# Nanobody replacements against a Bacillaceae IDEAL domain-containing protein

The target was the IDEAL domain-containing protein from Bacillaceae, and the binder was a nanobody of 114 residues. Nothing was measured at the bench: the structures and the effects on binding described here all came from a structure prediction model.

Target sequence: MKQCLYVFRPFTYEKGNKGCSCHGILRFQIGEQLEVVGEPFYVDHIGWYVGVVKEGEEPFPMSADFIDELYAKDALRTSVDLSLELNYHNHKIDEALENKEEELFMKHSAAYQKIKSVLSEPALVKGR

Starting nanobody: QVQLVESGGGLVQVGGSLRLSCVVSGSIILLSTLGWYRQAPGKRREMVADISSDGSTTYAGSVKGRFTISRDNAKKTSYLQMNNVKPEDTGVYYCRLKSERAYWGQGTQVTVSS

Structure prediction before any mutation:
């Protein structure tokens, strides 16, 4: 299974150095993902990095510290995190139906469907 | 830089249960495979269980069905739940983090008594 990180808050990342032809600003929107490639590696005097792929782009290194920061801010989620959120929303849907709380039912159903669509990523759907 | 600290070891009776914990310092835990290894007296260190960054698990045949590895990314912690322990489970248990190289904790002793 591929290791993917899912975007839940928008962010940007400056790829490369300003003097490099590889330099660019990448924008990440809710529902997009980062595919993790390979294992973390250490760059002397700078820190830990990992290779990542944004759909349609060449692989580039991203700081592990930056990824950890984004995770702490709820901007990135793992598949395990999303599975737990699905279970939570499913429980709340059942609870809202029992209590006949239409507004809560609609709210949690929308959240449930959003997560399901993110987990059904285009690569997974295309790779059927 | 990367440090791993095990806890939860001790004396447990045959058939009993014990839960080991490993706290990982550093930013790479979300991206790394975490594992538990063990070494019995006079034997080589052997793999017990691994859990990848996406939650996929692998177990040694001798512990499958009895032990469960898990991870809590928010707490930067790996767990090994040991159930129905046997005398052959006695040994020092080491937490392992895989990156470009392996990082190890100092180990925690588990002793299974009859």
């Amino acid at each position: 299974m591929k290791q993917c990180l899912y975007v839940f808050r928008p962010f940007t990342y400056e790829k490369g150095n300003k003097g490099c032809s590889c330099h660019g600003i990448l924008r990440f929107q809710i529902g997009e993902q980062l595919e993790v490639v390979g294992e973390p590696f250490y760059v002397d005097h700078i820190g830990w990095y990992v290779g990542v792929v944004k759909e349609g782009e060449e692989p580039f290194p991203m700081s592990a510290d930056f990824i950890d920061e984004l995770y702490a801010k709820d901007a990135l989620r793992t598949s395990v995190d999303l599975s737990l959120e699905l279970n939570y929303h499913n429980h709340k849907i059942d609870e809202a139906l029992e209590n006949k709380e239409e507004e809560l039912f609609m709210k949690h159903s929308a959240a449930y469907q959003k997560i399901k669509s993110v987990l059904s990523e285009p690569a997974l759907v295309k790779g059927r | 830089q990367v440090q791993l600290v095990e806890s939860g070891g001790g004396l447990v009776q045959v058939g009993g249960s014990l839960r080991l914990s490993c706290v990982v310092s550093g930013s790479i835990i979300l991206l790394s495979t975490l594992g538990w290894y063990r070494q019995a007296p006079g034997k080589r260190r052997e793999m017990v269980a691994d859990i990848s960054s996406d939650g996929s698990t692998t177990y040694a045949g001798s512990v499958k069905g009895r032990f469960t590895i898990s991870r809590d990314n928010a707490k930067k912690t790996s767990y090994l739940q040991m159930n129905n322990v046997k005398p052959e489970d006695t040994g020092v248990y080491y937490c392992r983090l895989k990156s470009e190289r392996a990082y190890w904790g100092q180990g925690t002793q588990v002793t299974v008594s009859s």

Residues are counted sequentially along each chain, so the numbers may differ from standard antibody schemes.

In its modelled pose, the starting design leaned mostly on its first binding loop (CDR1). Ile28 and Leu31 sat against a greasy patch of the target formed by Pro40, Trp48, Val50 and Ala64. Ser27 met the helix residues Ala64, Asp65 and Asp68, with a hydrogen bond to Asp65, and Leu30 covered Tyr71. From the framework, Val2 touched Trp48, Asn73 touched Tyr71, and Lys76 formed a salt bridge with Asp68. In CDR2, Ser53 hydrogen-bonded to Gln3. In CDR3, Ser99, Glu100 and Tyr103 lay along the loop at Pro40 and the neighboring Trp48. This design was the first baseline.

1. The first mutant was S27G/E100G. In the baseline, Ser27 touched Ala64, Asp65 and Asp68 and hydrogen-bonded to Asp65. Glu100 paired backbone to backbone with Pro40, packed against Phe41 and Trp48, and hydrogen-bonded through its side chain to the backbone of Tyr42. The mutant was predicted to bind much more weakly, and the baseline stayed. The model could not place it with confidence, so its contacts are unknown. Glycine has no side chain with which to replace the serine's hydrogen bond, which may have contributed.

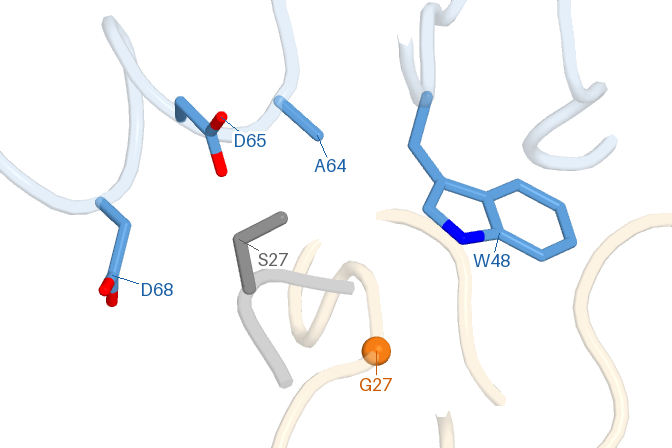
S27G laid onto the earlier design's pose, with the old side chain gray, the new one orange and target residues Trp48, Ala64, Asp65 and Asp68 blue. Dashes in these pictures mark polar contacts in a single prediction; the text counts only contacts that most of the models share.

2. L31W/S53E changed CDR1 and CDR2 together. Leu31 had filled a space between Pro40, Val50 and Ala64, while Ser53 had contacted and hydrogen-bonded to Gln3. This mutant, too, was predicted to bind much more weakly, leaving the baseline unchanged. No reliable pose emerged. Tryptophan is far bulkier than leucine and may not have fitted the space, but the pair was not separated.

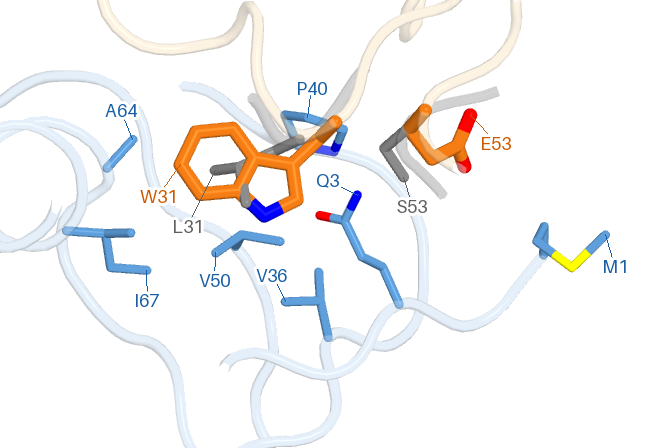
L31W and S53E near target residues Met1, Gln3, Val36, Pro40, Val50, Ala64 and Ile67.

3. L30W/D54Y replaced Leu30, which covered Tyr71, and Asp54, a CDR2 residue that only grazed the target around Met1, Lys2, Gln3, Ser79 and Val80. Much weaker binding was predicted, and the baseline was kept. The model settled on no trustworthy arrangement. D54Y removed a negative charge close to Lys2, and L30W added bulk at Tyr71; either may have hurt.

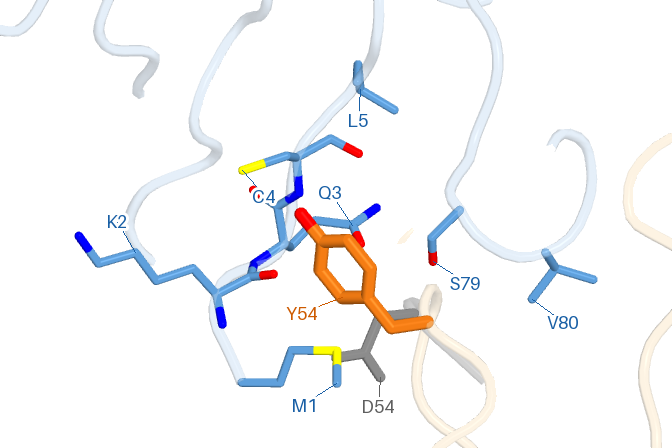
D54Y laid onto the earlier design's pose, near target residues Met1, Lys2, Gln3, Cys4, Leu5, Ser79 and Val80.

4. I28D/E100D/Y103I touched three contact positions. Ile28 packed against Pro40 and Trp48, Glu100 held the Pro40 to Tyr42 stretch as before, and Tyr103 lay on Trp48. The mutant was predicted to bind much more weakly than the baseline, which stayed in place. Its pose was too uncertain to read. A likely contributor was I28D, which would set a charged side chain against a greasy surface.

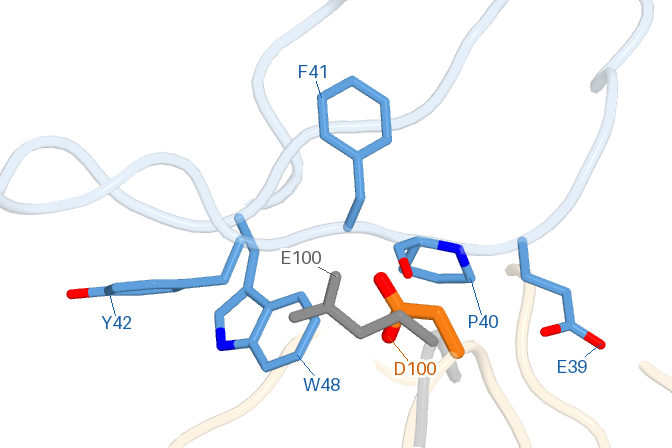
E100D laid onto the earlier design's pose, near target residues Glu39, Pro40, Phe41, Tyr42 and Trp48.

5. L30G/S53I/Y103K altered Leu30 on Tyr71, Ser53 at Gln3 and Tyr103 on Trp48. The baseline survived again, since this mutant was predicted to bind much more weakly. Its contacts could not be assigned with any confidence. L30G would strip away the greasy side chain that covered Tyr71, one plausible cause among three changes.

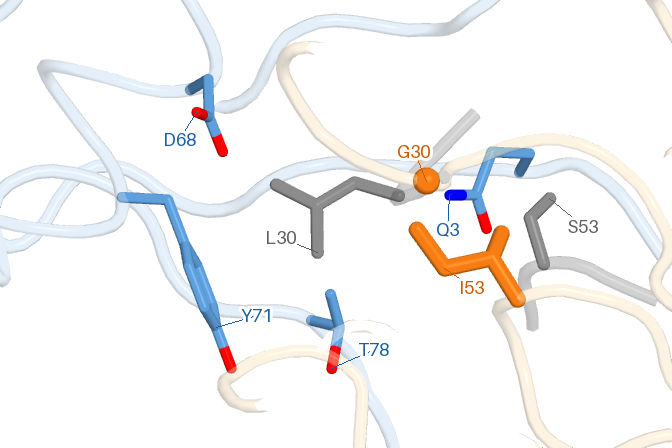
L30G and S53I laid onto the earlier design's pose, near target residues Gln3, Asp68, Tyr71 and Thr78.

6. I29F/L31F/A102T combined one contact position with two others. Leu31 touched Pro40, Val50 and Ala64; Ile29 and Ala102 had no steady contact with the target. The mutant was predicted to bind more tightly and became the new baseline. Phe31 kept all three partners and added Val36 and Ile67, while Asp54 now touched Met1. In exchange, Ser53 lost its hydrogen bond to Gln3 and Ser99 lost Trp48. The larger aromatic side chain probably covered more of the greasy patch, although the other two replacements were not tested apart from it.

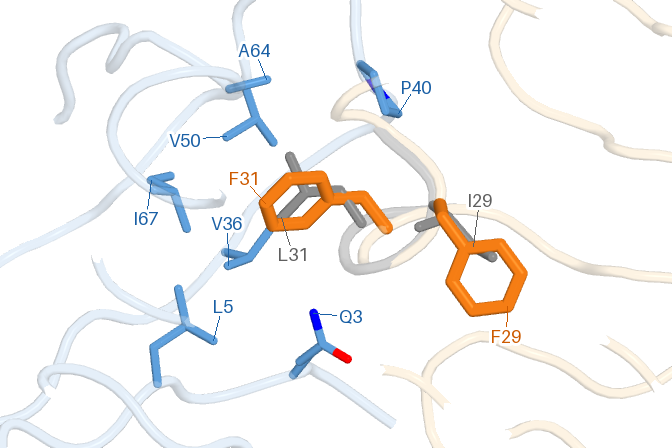
I29F and L31F near target residues Gln3, Leu5, Val36, Pro40, Val50, Ala64 and Ile67.

7. S27N/D54W returned to Ser27, still on Ala64, Asp65 and Asp68 with its hydrogen bond to Asp65, and to Asp54, now against Met1. The model predicted much weaker binding, so the baseline did not move. It offered no dependable pose. Both new side chains are larger than the old ones, and D54W also removed a negative charge; crowding is a possible cause.

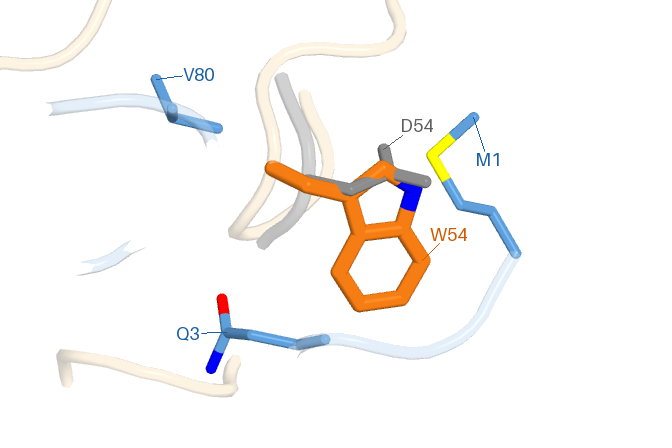
D54W laid onto the earlier design's pose, near target residues Met1, Gln3 and Val80.

8. S99M/E100Y changed neighbors in CDR3. Ser99 touched Pro40. Glu100 now made a backbone hydrogen bond to Glu39, packed against Phe41, and still reached the backbone of Tyr42 with its side chain. The mutant was predicted to bind much more weakly, and the baseline remained. Where the new side chains would sit stayed unclear. Two bulky residues in place of a small and a charged one may have been too much for this stretch.

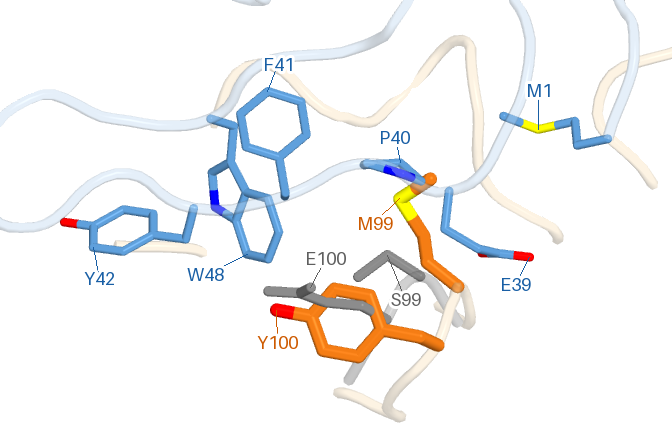
S99M and E100Y near target residues Met1, Glu39, Pro40, Phe41, Tyr42 and Trp48.

9. F29I/R101Y/T102A restored the original residues at 29 and 102, neither of which steadily touched the target, and replaced Arg101, which made only slight contact with Tyr42. Against the baseline, which was retained, the mutant was predicted to bind much more weakly. It had no confident placement. The few contacts involved do not explain so large a loss.

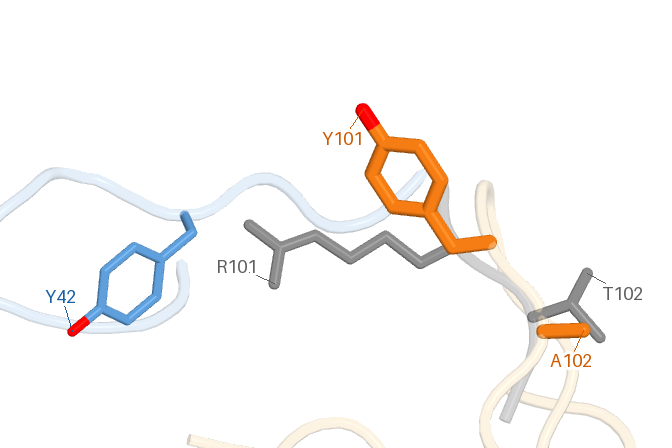
R101Y and T102A near target residue Tyr42.

10. F31I/E100A replaced Phe31, which spanned Val36, Pro40, Val50, Ala64 and Ile67, and Glu100, with its contacts at Glu39, Phe41 and Tyr42. Once more the mutant was predicted to bind much more weakly, and the baseline held. Its pose could not be trusted. Isoleucine is smaller than phenylalanine and not aromatic, so it may have covered the patch less well, but E100A changed at the same time.

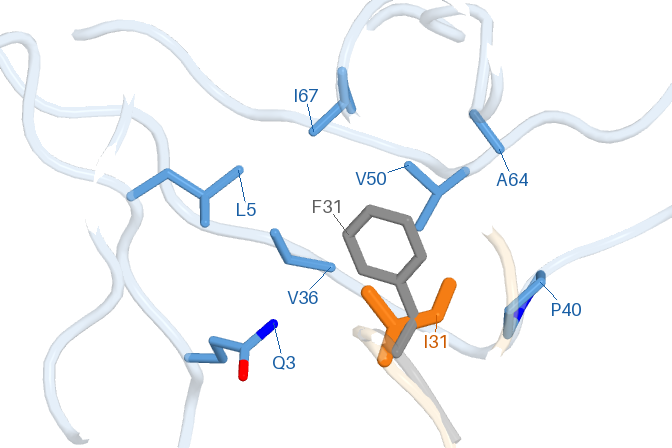
F31I laid onto the earlier design's pose, near target residues Gln3, Leu5, Val36, Pro40, Val50, Ala64 and Ile67.

11. I28N/S99R changed two residues that met at Pro40; Ile28 also covered Trp48. The baseline stood, because the mutant was predicted to bind much more weakly. The model gave no firm view of the new contacts. Asparagine is polar and would suit the greasy surface of Pro40 and Trp48 poorly, while S99R added both bulk and charge.

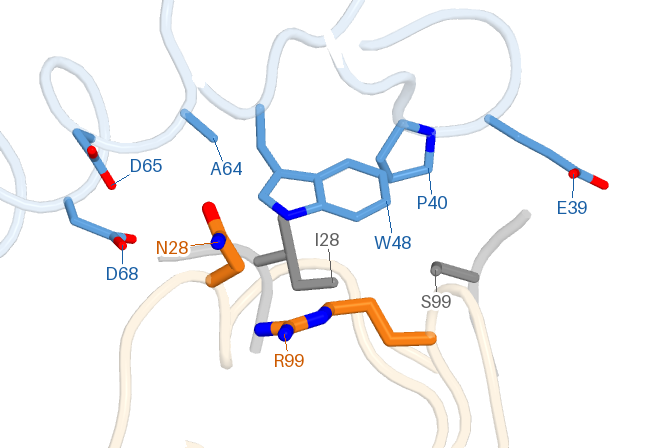
I28N and S99R near target residues Glu39, Pro40, Trp48, Ala64, Asp65 and Asp68.

12. S27T/S53T swapped two serines for threonines. Ser27 had its usual helix contacts and its hydrogen bond to Asp65; Ser53 made only slight contact with Gln3 and Val80. The mutant was predicted to bind about as tightly as the baseline, which was kept. Thr27 retained the hydrogen bond and its contacts with Asp65 and Asp68 but lost Ala64, and Thr53 packed against Gln3. Glu100 let go of Phe41 and Tyr42. Threonine keeps serine's hydroxyl, which probably explains the surviving bond.

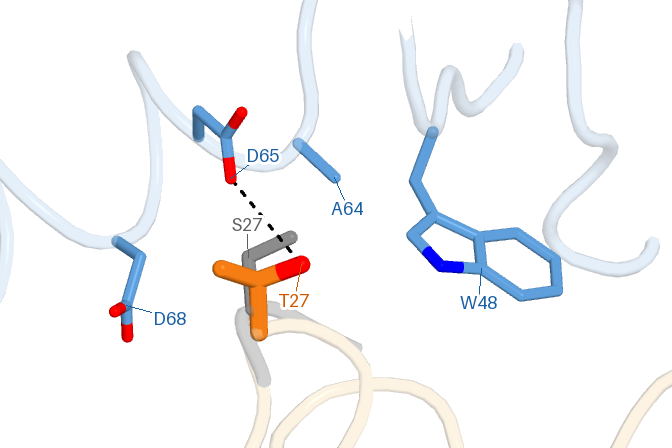
S27T near target residues Trp48, Ala64, Asp65 and Asp68.

13. I28R/Y103D replaced Ile28, on Pro40 and Trp48, and Tyr103, which by now only brushed Trp48. The mutant was predicted to bind more weakly, and the baseline was unchanged. Arg28 still touched Pro40 and Trp48, but Asp103 had no steady contact. Ser53 regained a hydrogen bond to Gln3, whereas Ser27 lost Asp68. A charged side chain is probably a poorer match for Pro40 and Trp48 than a greasy one, even when it reaches both.

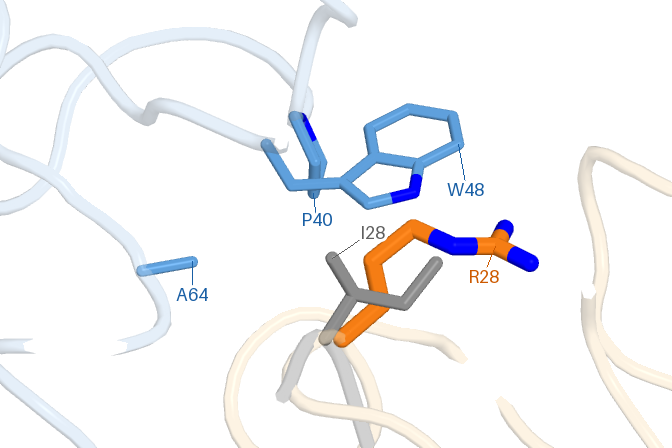
I28R near target residues Pro40, Trp48 and Ala64.

14. S52P/T58N altered two CDR2 residues, neither with a steady target contact. No real change followed: the mutant was predicted to bind about as tightly as the baseline, which stayed. Pro52 and Asn58 made no steady contact either, in keeping with positions set back from the interface.

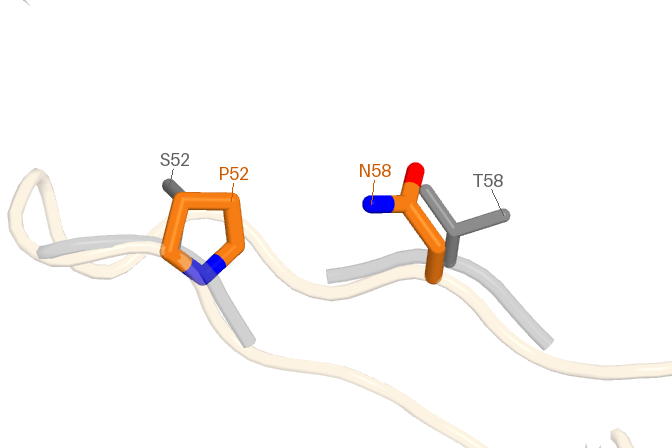
S52P and T58N, with no target residue close enough to be drawn.

15. S99A/E100G revisited the CDR3 pair. Ser99 packed against Pro40; Glu100 made its backbone hydrogen bond to Glu39, touched Phe41 and reached the backbone of Tyr42. The mutant was predicted to bind more tightly and took over as the baseline. Ala99 kept Pro40 and Gly100 kept the backbone bond, but the contacts with Phe41 and Tyr42 disappeared, as did Ile28's contact with Pro40. Lost contacts cannot explain a gain; removing a negative charge near Glu39 is one possibility, not isolated here.

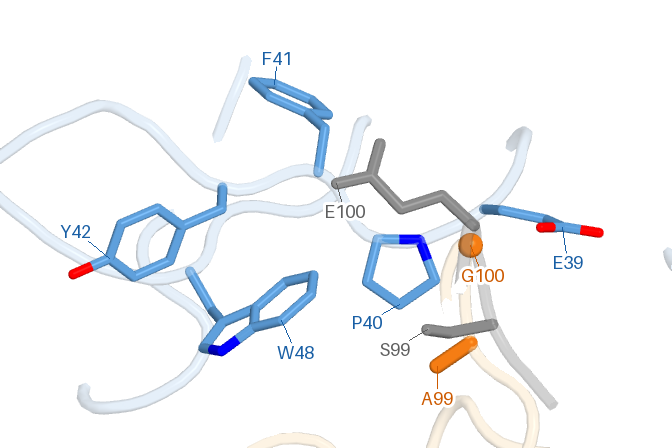
S99A and E100G near target residues Glu39, Pro40, Phe41, Tyr42 and Trp48.

16. I28L/S32A paired Ile28, now touching only Trp48, with Ser32, which had no steady target contact. This mutant was predicted to bind more tightly and became the baseline. Leu28 packed against both Pro40 and Trp48, Ala32 remained out of contact, and Asn73 gained a hydrogen bond to Thr78. Leucine is as greasy as isoleucine but shaped differently, which may have let it reach Pro40 again.

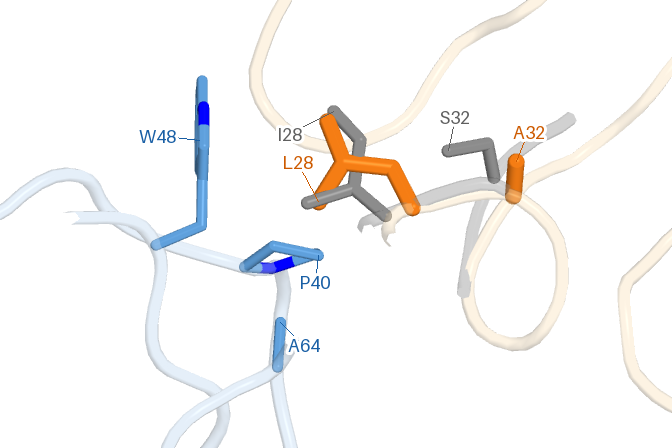
I28L and S32A near target residues Pro40, Trp48 and Ala64.

17. G26L/L28I/L30M changed three CDR1 residues. Gly26 grazed Asp68, Leu28 covered Pro40 and Trp48, and Leu30 packed against Tyr71 while its backbone hydrogen-bonded to Gln3. The mutant was predicted to bind more weakly, so the baseline stayed. Ile28 kept both partners, and Met30 kept its own and added Ile67, but Leu26 lost its slight contact. Phe31 also lost Ala64, and Asn73 lost its bond to Thr78. Those losses may account for the drop, though no single replacement can be blamed.

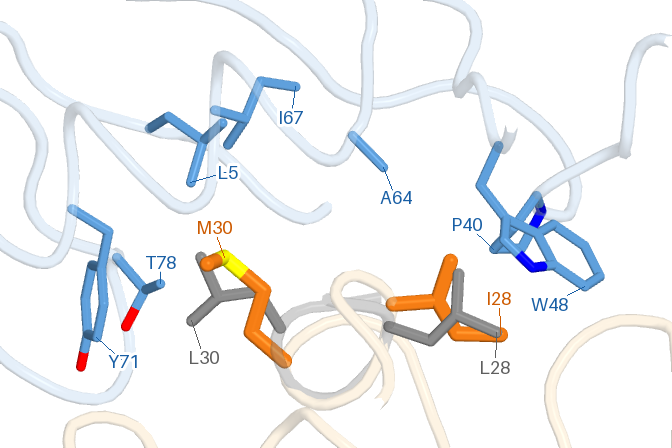
L28I and L30M near target residues Leu5, Pro40, Trp48, Ala64, Ile67, Tyr71 and Thr78.

The strongest predicted design overall was the I28L/S32A mutant from trial 16, which also carried I29F, L31F, A102T, S99A and E100G. It was predicted to bind much more tightly than the starting design.

Final nanobody: QVQLVESGGGLVQVGGSLRLSCVVSGSLFLFATLGWYRQAPGKRREMVADISSDGSTTYAGSVKGRFTISRDNAKKTSYLQMNNVKPEDTGVYYCRLKAGRTYWGQGTQVTVSS

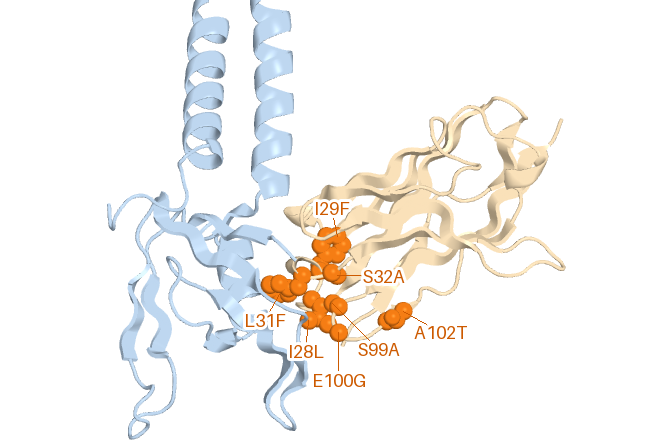
The whole final complex, with the target pale blue, the binder pale orange and the side chains that differ from the start shown as orange spheres.

For this target, the predictions favored a greasy CDR1 surface flanked by small polar and charged contacts. Position 31 faced Val36, Pro40, Val50, Ala64 and Ile67, and phenylalanine looked best there; tryptophan and isoleucine appeared only in much weaker mutants, each with a second change. Position 28 wanted a greasy side chain on Pro40 and Trp48, with leucine in the best design. Aspartate, asparagine and arginine there all came with weaker predictions. Leucine at 30 suited Tyr71, and glycine or tryptophan is best avoided.

Near Asp65, position 27 favored a small hydroxyl residue: serine, or threonine at little apparent cost. Lys76 matched the charge of Asp68 and was never varied, so it is sensible to keep it. In CDR2, serine or threonine at 53 was tolerated, while glutamate and isoleucine came with large losses. Asp54 is also worth keeping, as both aromatic replacements accompanied much weaker predictions.

In CDR3, alanine at 99 and glycine at 100 worked as a pair beside Pro40 and Glu39, whereas bulky residues at 99 did not. Glycine at 100 also appeared in a much weaker mutant alongside S27G, so its benefit may depend on its surroundings. Most replacements were tested in combination, so these preferences are leads to separate and test, not settled rules.